# Fitting a minibinder to an acidic site on acyl carrier protein

The site on this Sphingomonas acyl carrier protein posed an awkward chemical problem. Its helices and loops mixed aspartates and glutamates with isoleucines, threonines and a few basic residues. A binder had to cover nonpolar surface without stranding nearby charges, which are costly to take out of water.

Target sequence: MLDRLGLGGDGDEIEAIEDVERDFHVKIETTTAIEWRTVGDVYNALLLVLPDYVKAQPTTWRRFCRALCQVTGDDPEAVGRDTILIGRPWGVIAGIRRLFGR

Starting binder, 87 residues: SAERERRRALRKKLVPELRAVSKPFLQELAKKGLSSKEVIAAGKEYAKKNPEAKKLFDALGETMEDKRSGPAANALIVSLFMVGAAQ

All structures and effects on binding here were computed by a structure prediction model, and none was measured. Each trial swapped binder residues in the incumbent, the best design up to that point.

## 1. Position 68

Swapping Arg68 to Lys improved predicted affinity over the starting design. Neither side chain at this loop position touched the target steadily. The pose shifted and the binder's Glu65 settled against target Glu18, but the contacts offered no direct explanation for the gain. Lys68 was carried forward.

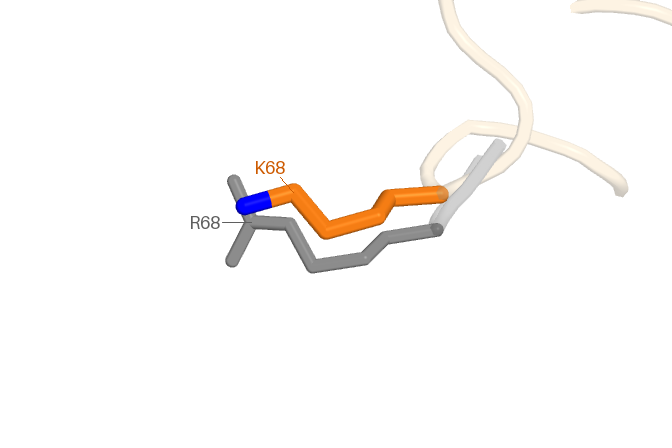
Arg68 to Lys, with the old side chain gray and the new one orange; target residues, blue in these close-ups, are too distant to appear here. The close-ups each come from a single predicted structure, whose polar contacts are dashed; the text follows the consensus of the predictions, so the two can differ.

## 2. Position 12

With Lys12 to Leu, the binder was predicted to grip the target far worse. From helix 1, the lysine had lain against target Asp10 and formed a salt bridge with it. The leucine variant could not be placed reliably, so its contacts were unknown. Removing a charge partner for that acidic loop was a plausible cause, and Lys12 stayed.

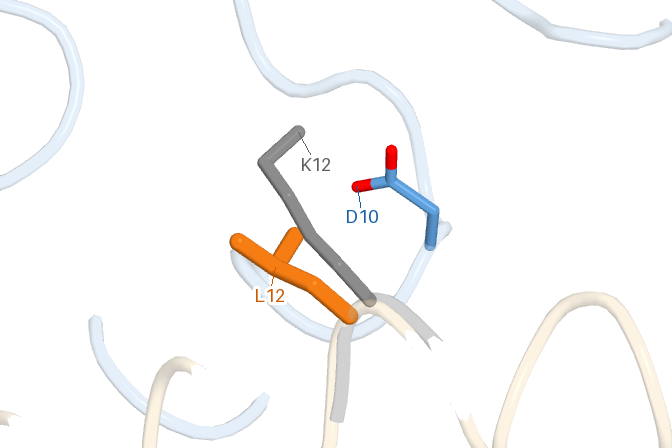
Lys12 to Leu, shown with target Asp10.

## 3. Positions 77, 78 and 84

Relative to the incumbent, Ile77 to Arg, Val78 to Tyr and Gly84 to Ala greatly strengthened the modelled association. None of the old helix 4 residues had engaged the target consistently.

In a shifted pose, Arg77 formed a salt bridge with target Glu21, lay along target Lys27 despite their like charges, and donated a hydrogen bond to the backbone of target Ile28. Its own backbone bonded to target Thr30. Tyr78 covered the target's Ile14, Ile17 and Glu21 and hydrogen-bonded to that glutamate, a natural role for a ring tipped with a hydroxyl. Ala84 met target Ile34. The swaps shared the credit, and all were kept.

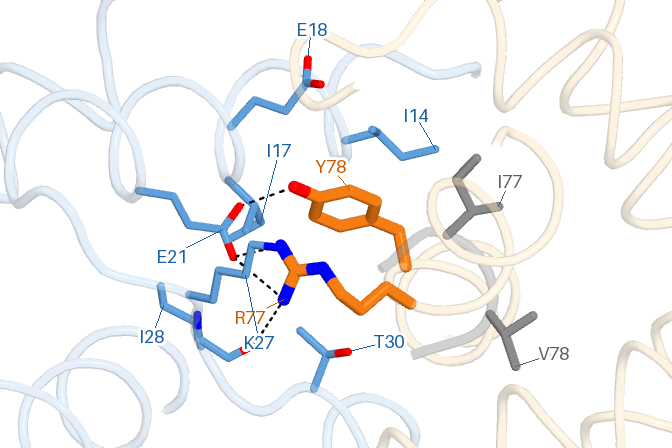
Ile77 to Arg and Val78 to Tyr, with the old binder laid onto the new pose, near target Ile14, Ile17, Glu21, Lys27, Ile28 and Thr30.

## 4. Position 77

As a result of Arg77 to Tyr, predicted affinity was lost. The pose moved, and the tyrosine merely rested on target Thr31, giving up the arginine's salt bridge to target Glu21 and its hydrogen bonds. A neutral ring apparently could not replace a long, positive hydrogen-bond donor, so Arg77 remained.

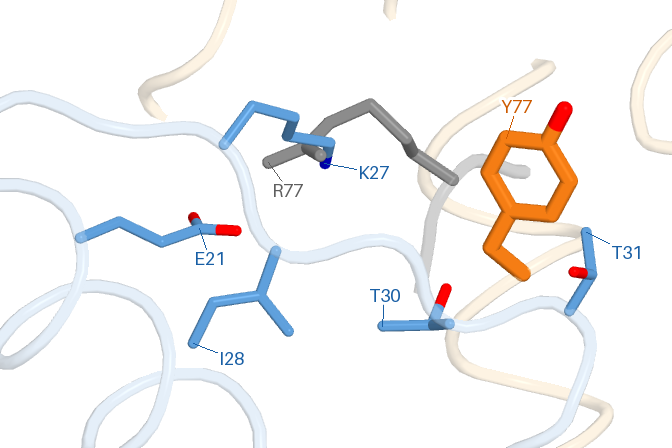
Arg77 to Tyr, shown with target Glu21, Lys27, Ile28, Thr30 and Thr31.

## 5. Positions 80 and 81

According to the model, Leu80 to Met with Phe81 to Leu probably boosted affinity. Met80 took over the contact with target Thr31. Like the phenylalanine, Leu81 sat among the target's Glu13, Ile17, Ala33 and Trp36, but it traded target Leu85 for Ile14. A smaller side chain may have fitted this largely nonpolar patch better, although the swaps were not separated. Both entered the incumbent.

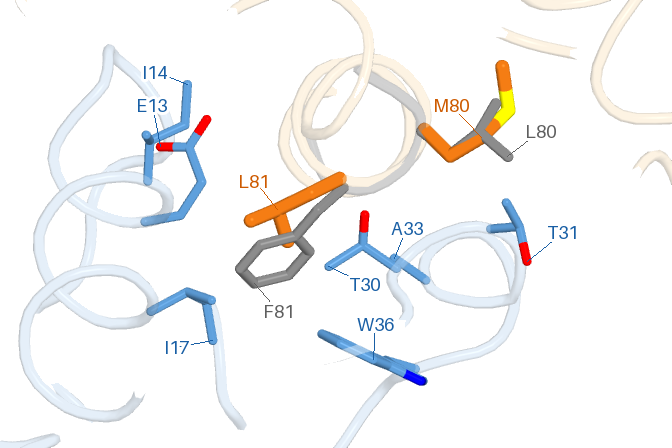
Leu80 to Met and Phe81 to Leu, among target Glu13, Ile14, Ile17, Thr31, Ala33 and Trp36.

## 6. Position 81

Predicted affinity fell sharply with Leu81 to Glu. The glutamate held none of the leucine's contacts, the pose shifted, and the binder's Arg77 lost its hydrogen bonds to target Ile28 and Thr30. A carboxylate was presumably unwelcome against nonpolar side chains and beside target Glu13. Leu81 was retained.

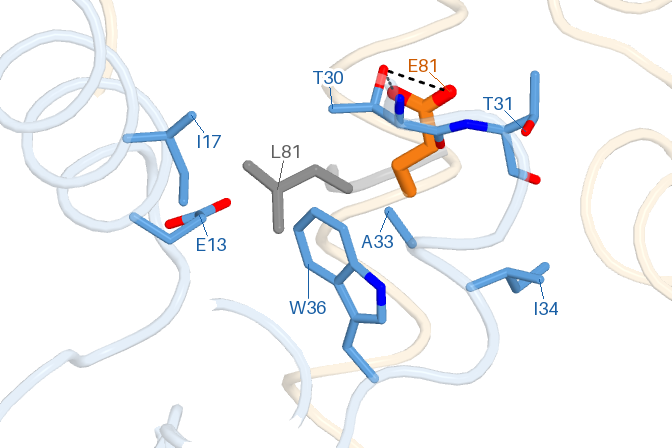
Leu81 to Glu, shown with target Glu13, Ile17, Ala33 and Trp36.

## 7. Positions 19 and 81

With Arg19 to Phe and Leu81 to Met, the modelled grip was much poorer. Arg19, in helix 1, had bonded to the backbone of target Gly9 and paired with target Glu13, whereas Phe19 found no lasting partner. Met81 preserved the leucine's contacts except target Ile14. The lost polar bonds seemed the likelier cause, but neither swap was tested alone, and neither was kept.

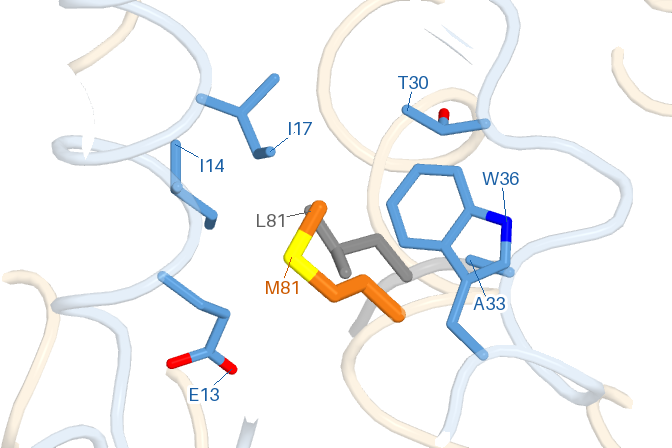
Leu81 to Met, among target Glu13, Ile14, Ile17, Ala33 and Trp36.

## 8. Positions 8, 12, 15 and 65

Against the incumbent, Arg8 to Asp, Lys12 to Arg, Val15 to Lys and Glu65 to Phe greatly weakened the predicted association. Binder Arg8 and Glu65 had formed salt bridges with target Glu15 and Arg22, respectively. Lys12 had touched target Asp10, and Val15 both Asp10 and Gly11.

The variant adopted a different pose in which none of the new residues made a stable contact. Reversing a charge opposite a glutamate may have contributed, but blame could not be apportioned. The set was discarded.

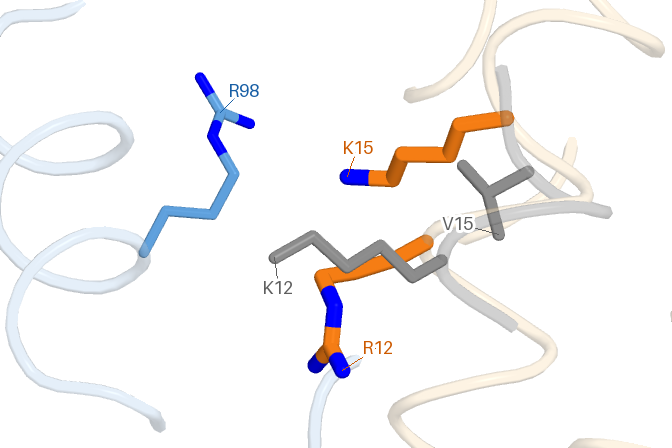
Lys12 to Arg and Val15 to Lys, with the old binder laid onto the new pose and target Arg98 drawn.

## 9. Positions 39, 77 and 83

Val39 to Gln, Arg77 to Leu and Val83 to Leu cost a great deal of computed affinity. Position 39, in helix 2, only grazed the target either way. Leu77 rested on target Thr30 without the arginine's polar bonds, and Leu83 lost the valine's contact with target Ile34. In the shifted pose, the binder's Tyr78 also let go of its hydrogen bond to target Glu21. The incumbent stood.

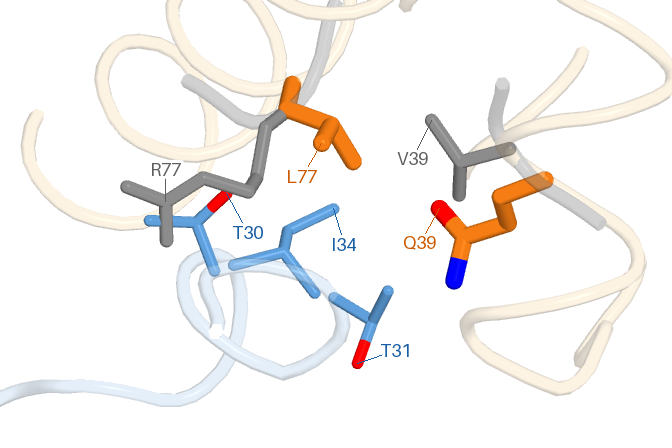
Val39 to Gln and Arg77 to Leu, with the old binder laid onto the new pose, near target Thr30, Thr31 and Ile34.

## 10. Positions 4 and 77

By the model's estimate, Arg4 to Lys with Arg77 to Leu probably lowered affinity a long way. Lys4, in helix 1, reproduced the arginine's salt bridges with target Glu15 and Asp19. Leu77 instead landed on target Ile14 as the pose moved, and the binder's Tyr78 came off target Ile14 and Ile17. That made position 77 the stronger suspect, consistent with trial 4. Both swaps were dropped.

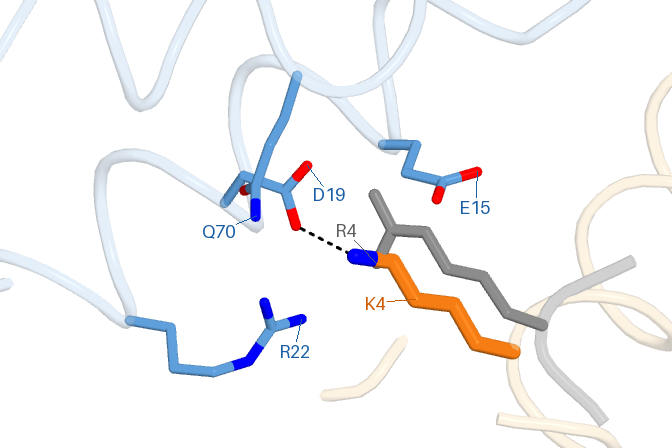
Arg4 to Lys, shown with target Glu15, Asp19, Arg22 and Gln70.

## 11. Positions 64 and 85

Predicted affinity was much diminished by Met64 to Glu and Ala85 to Val. The loop methionine had brushed target Ile14 and Glu18; the glutamate, perhaps repelled by the latter, made no steady contact. In helix 4, Val85 kept the alanine's contact with target Ile86 but lost Gly9 and Glu13. The pose shifted, breaking the salt bridges from binder Glu65 and Asp66 to target Arg22 and Lys27. The pair went no further.

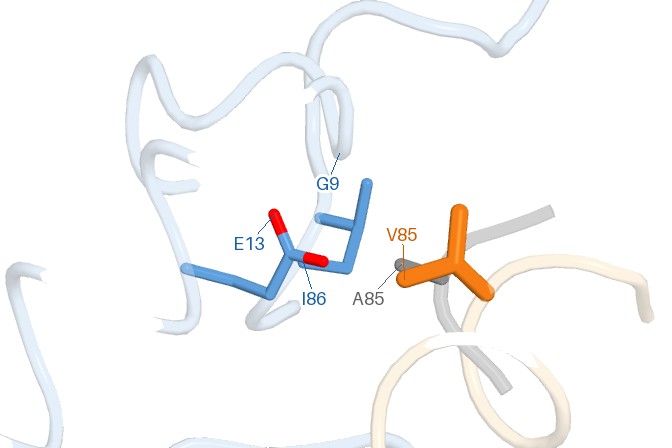
Ala85 to Val, shown with target Gly9, Glu13 and Ile86.

## 12. Position 11

With Arg11 to Met, the binder was expected to hold the target far less well. The helix 1 arginine had formed a salt bridge with target Glu18, while methionine only skimmed target Asp10 and Gly11 in a shifted pose. This lone swap suggested that a long side chain was not enough here without its positive charge. Arg11 stayed.

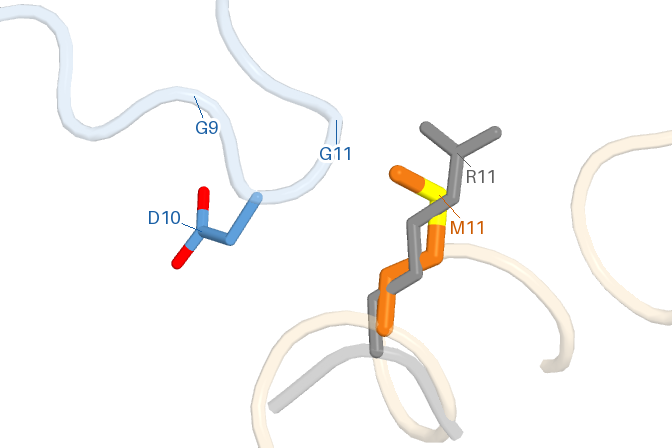
Arg11 to Met, with the old binder laid onto the new pose, near target Gly9, Asp10 and Gly11.

## 13. Positions 30, 34 and 78

Relative to the incumbent, Ala30 to Glu, Leu34 to Ile and Tyr78 to Glu severely weakened the modelled association. Binder Ala30, in helix 1, had touched target Ile34, and the loop's Leu34 had grazed target Thr31. No dependable pose emerged for the variant. Replacing the tyrosine with an acid, facing the target's isoleucines and Glu21, looked unfavorable, though that remained an inference. None of the swaps was adopted.

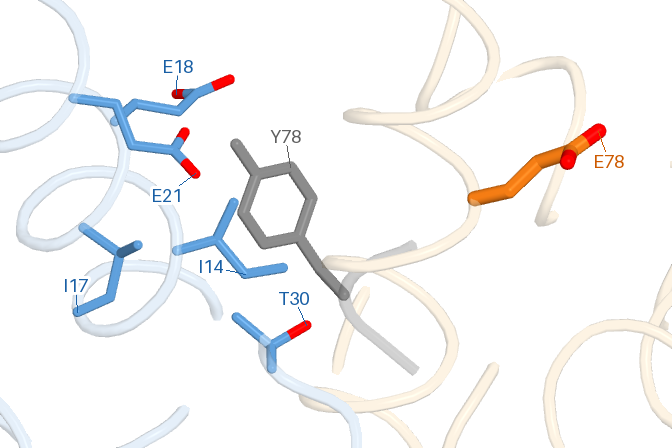
Tyr78 to Glu, with the variant laid onto the earlier design's pose, near target Ile14, Ile17, Glu18 and Glu21.

## 14. Positions 36, 77, 81 and 85

As a result of Ser36 to Asp, Arg77 to Asp, Leu81 to Phe and Ala85 to Leu, much predicted affinity was lost. Asp36, in helix 2, sat more firmly on target Thr31 than the serine had, but helix 4 loosened. Asp77 lacked the salt bridge to target Glu21, Phe81 only brushed target Ile14, and Leu85 scarcely reached target Gly9. Phenylalanine had filled its patch in earlier designs, so its detachment may have reflected the accompanying swaps. The incumbent was unchanged.

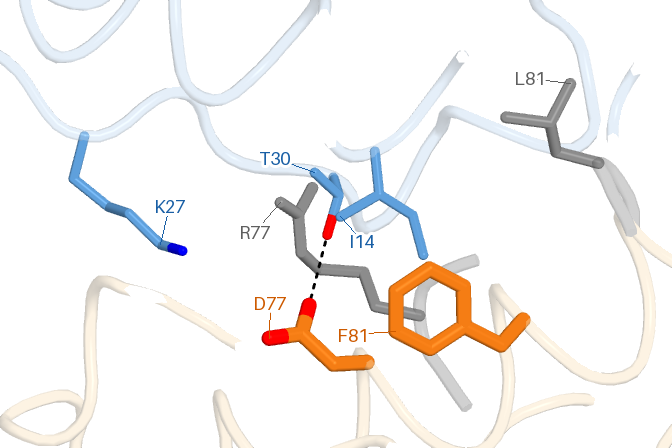
Arg77 to Asp and Leu81 to Phe, with the old binder laid onto the new pose, near target Ile14, Lys27 and Thr30.

## 15. Positions 64, 72, 79 and 85

In the model, Met64 to Leu, Ala72 to Leu, Ser79 to Ile and Ala85 to Arg probably raised affinity. Leu64 leaned on target Glu18, which methionine had only brushed. Arg85 kept target Gly9 and Ile86, lost Glu13 and formed no salt bridge. Positions 72 and 79, in helix 4, still had no steady target partner.

Elsewhere, binder Arg11 switched from target Glu18 to Glu15, and binder Arg19 lost its bridge to target Glu13. These mixed changes singled out no cause, and all four swaps were carried forward.

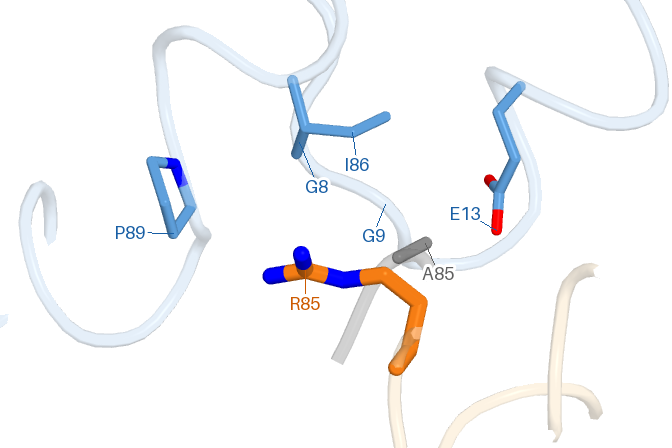
Ala85 to Arg, shown with target Gly8, Gly9, Glu13, Ile86 and Pro89.

## 16. Position 15

Predicted affinity declined with Val15 to Tyr. The tyrosine kept the valine's contacts with target Asp10 and Gly11, reached target Ile14 and hydrogen-bonded to target Glu13, while binder Arg8 left target Val71. The richer contacts did not explain the decline, although the ring may have crowded the target's loop. Val15 remained.

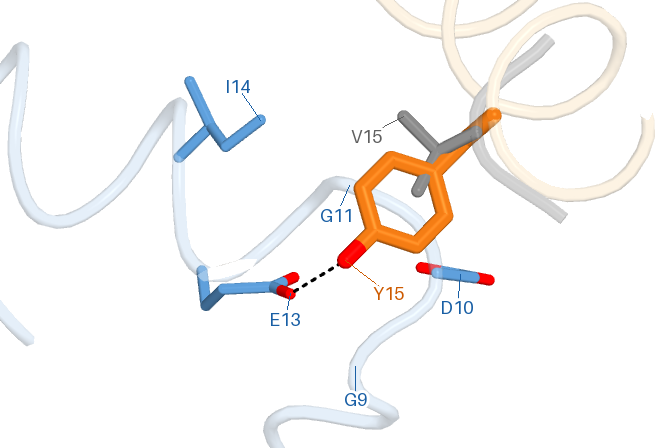
Val15 to Tyr, shown with target Asp10, Gly11, Glu13 and Ile14.

## 17. Positions 80 and 81

With Met80 to Pro and Leu81 to Phe, the computed grip was far worse. Pro80 traded the target's Thr30 and Thr31 for Ala33 and Ile34. Phe81 kept target Glu13 and Trp36 but lost Ile14 and Ala33, and binder Tyr78 lost its hydrogen bond to target Glu21. Proline lacks a backbone amide hydrogen and may have disturbed helix 4, though its effect was not isolated. Both swaps were rejected.

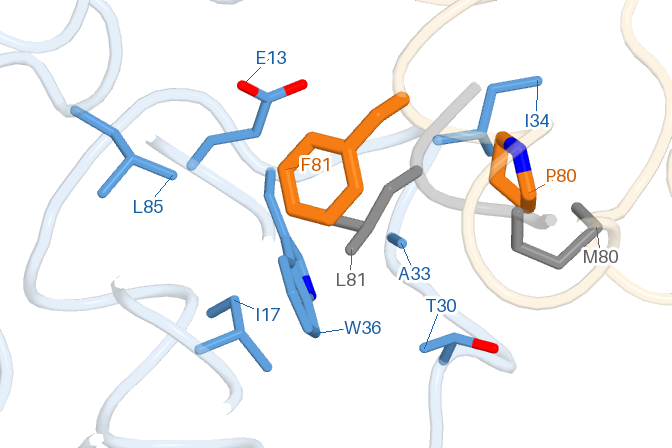
Met80 to Pro and Leu81 to Phe, among target Glu13, Ile17, Thr30, Ala33, Ile34 and Trp36.

## What the target wanted

The best design came from trial 15 and also carried the swaps of trials 1, 3 and 5. It was predicted to bind far better than the start, with a confidently modelled interface.

Final sequence: SAERERRRALRKKLVPELRAVSKPFLQELAKKGLSSKEVIAAGKEYAKKNPEAKKLFDALGETLEDKKSGPLANALRYIMLMVARAQ

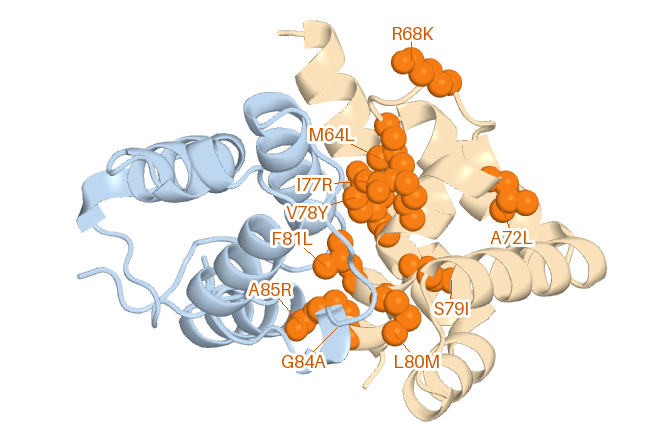
The final complex, with the target pale blue, the binder pale orange and side chains that differ from the start as orange spheres.

The predictions favored a basic helix 1. Binder Arg4, Arg8 and Arg11 faced target Glu15, with Arg4 also reaching Asp19, while Lys12, Val15 and Arg19 lined the target's Gly9 to Gly11 loop. In the binder's own loop, Leu64 met target Glu18, and acidic Glu65 and Asp66 answered target Arg22 and Lys27.

On helix 4, they favored arginine at 77 and tyrosine at 78, converging on target Glu21, with the ring covering target Ile14 and Ile17. Nonpolar side chains suited 80 and 81: methionine against the target's threonines and leucine beside its Ala33 and Trp36.

The clearest things to avoid, each tested alone, were nonpolar replacements at binder positions 11 and 12, an acid at 81, and tyrosine at 15 or 77. Grouped swaps also argued, less directly, against leucine at 77, acids at 8, 64, 77 or 78, and proline at 80.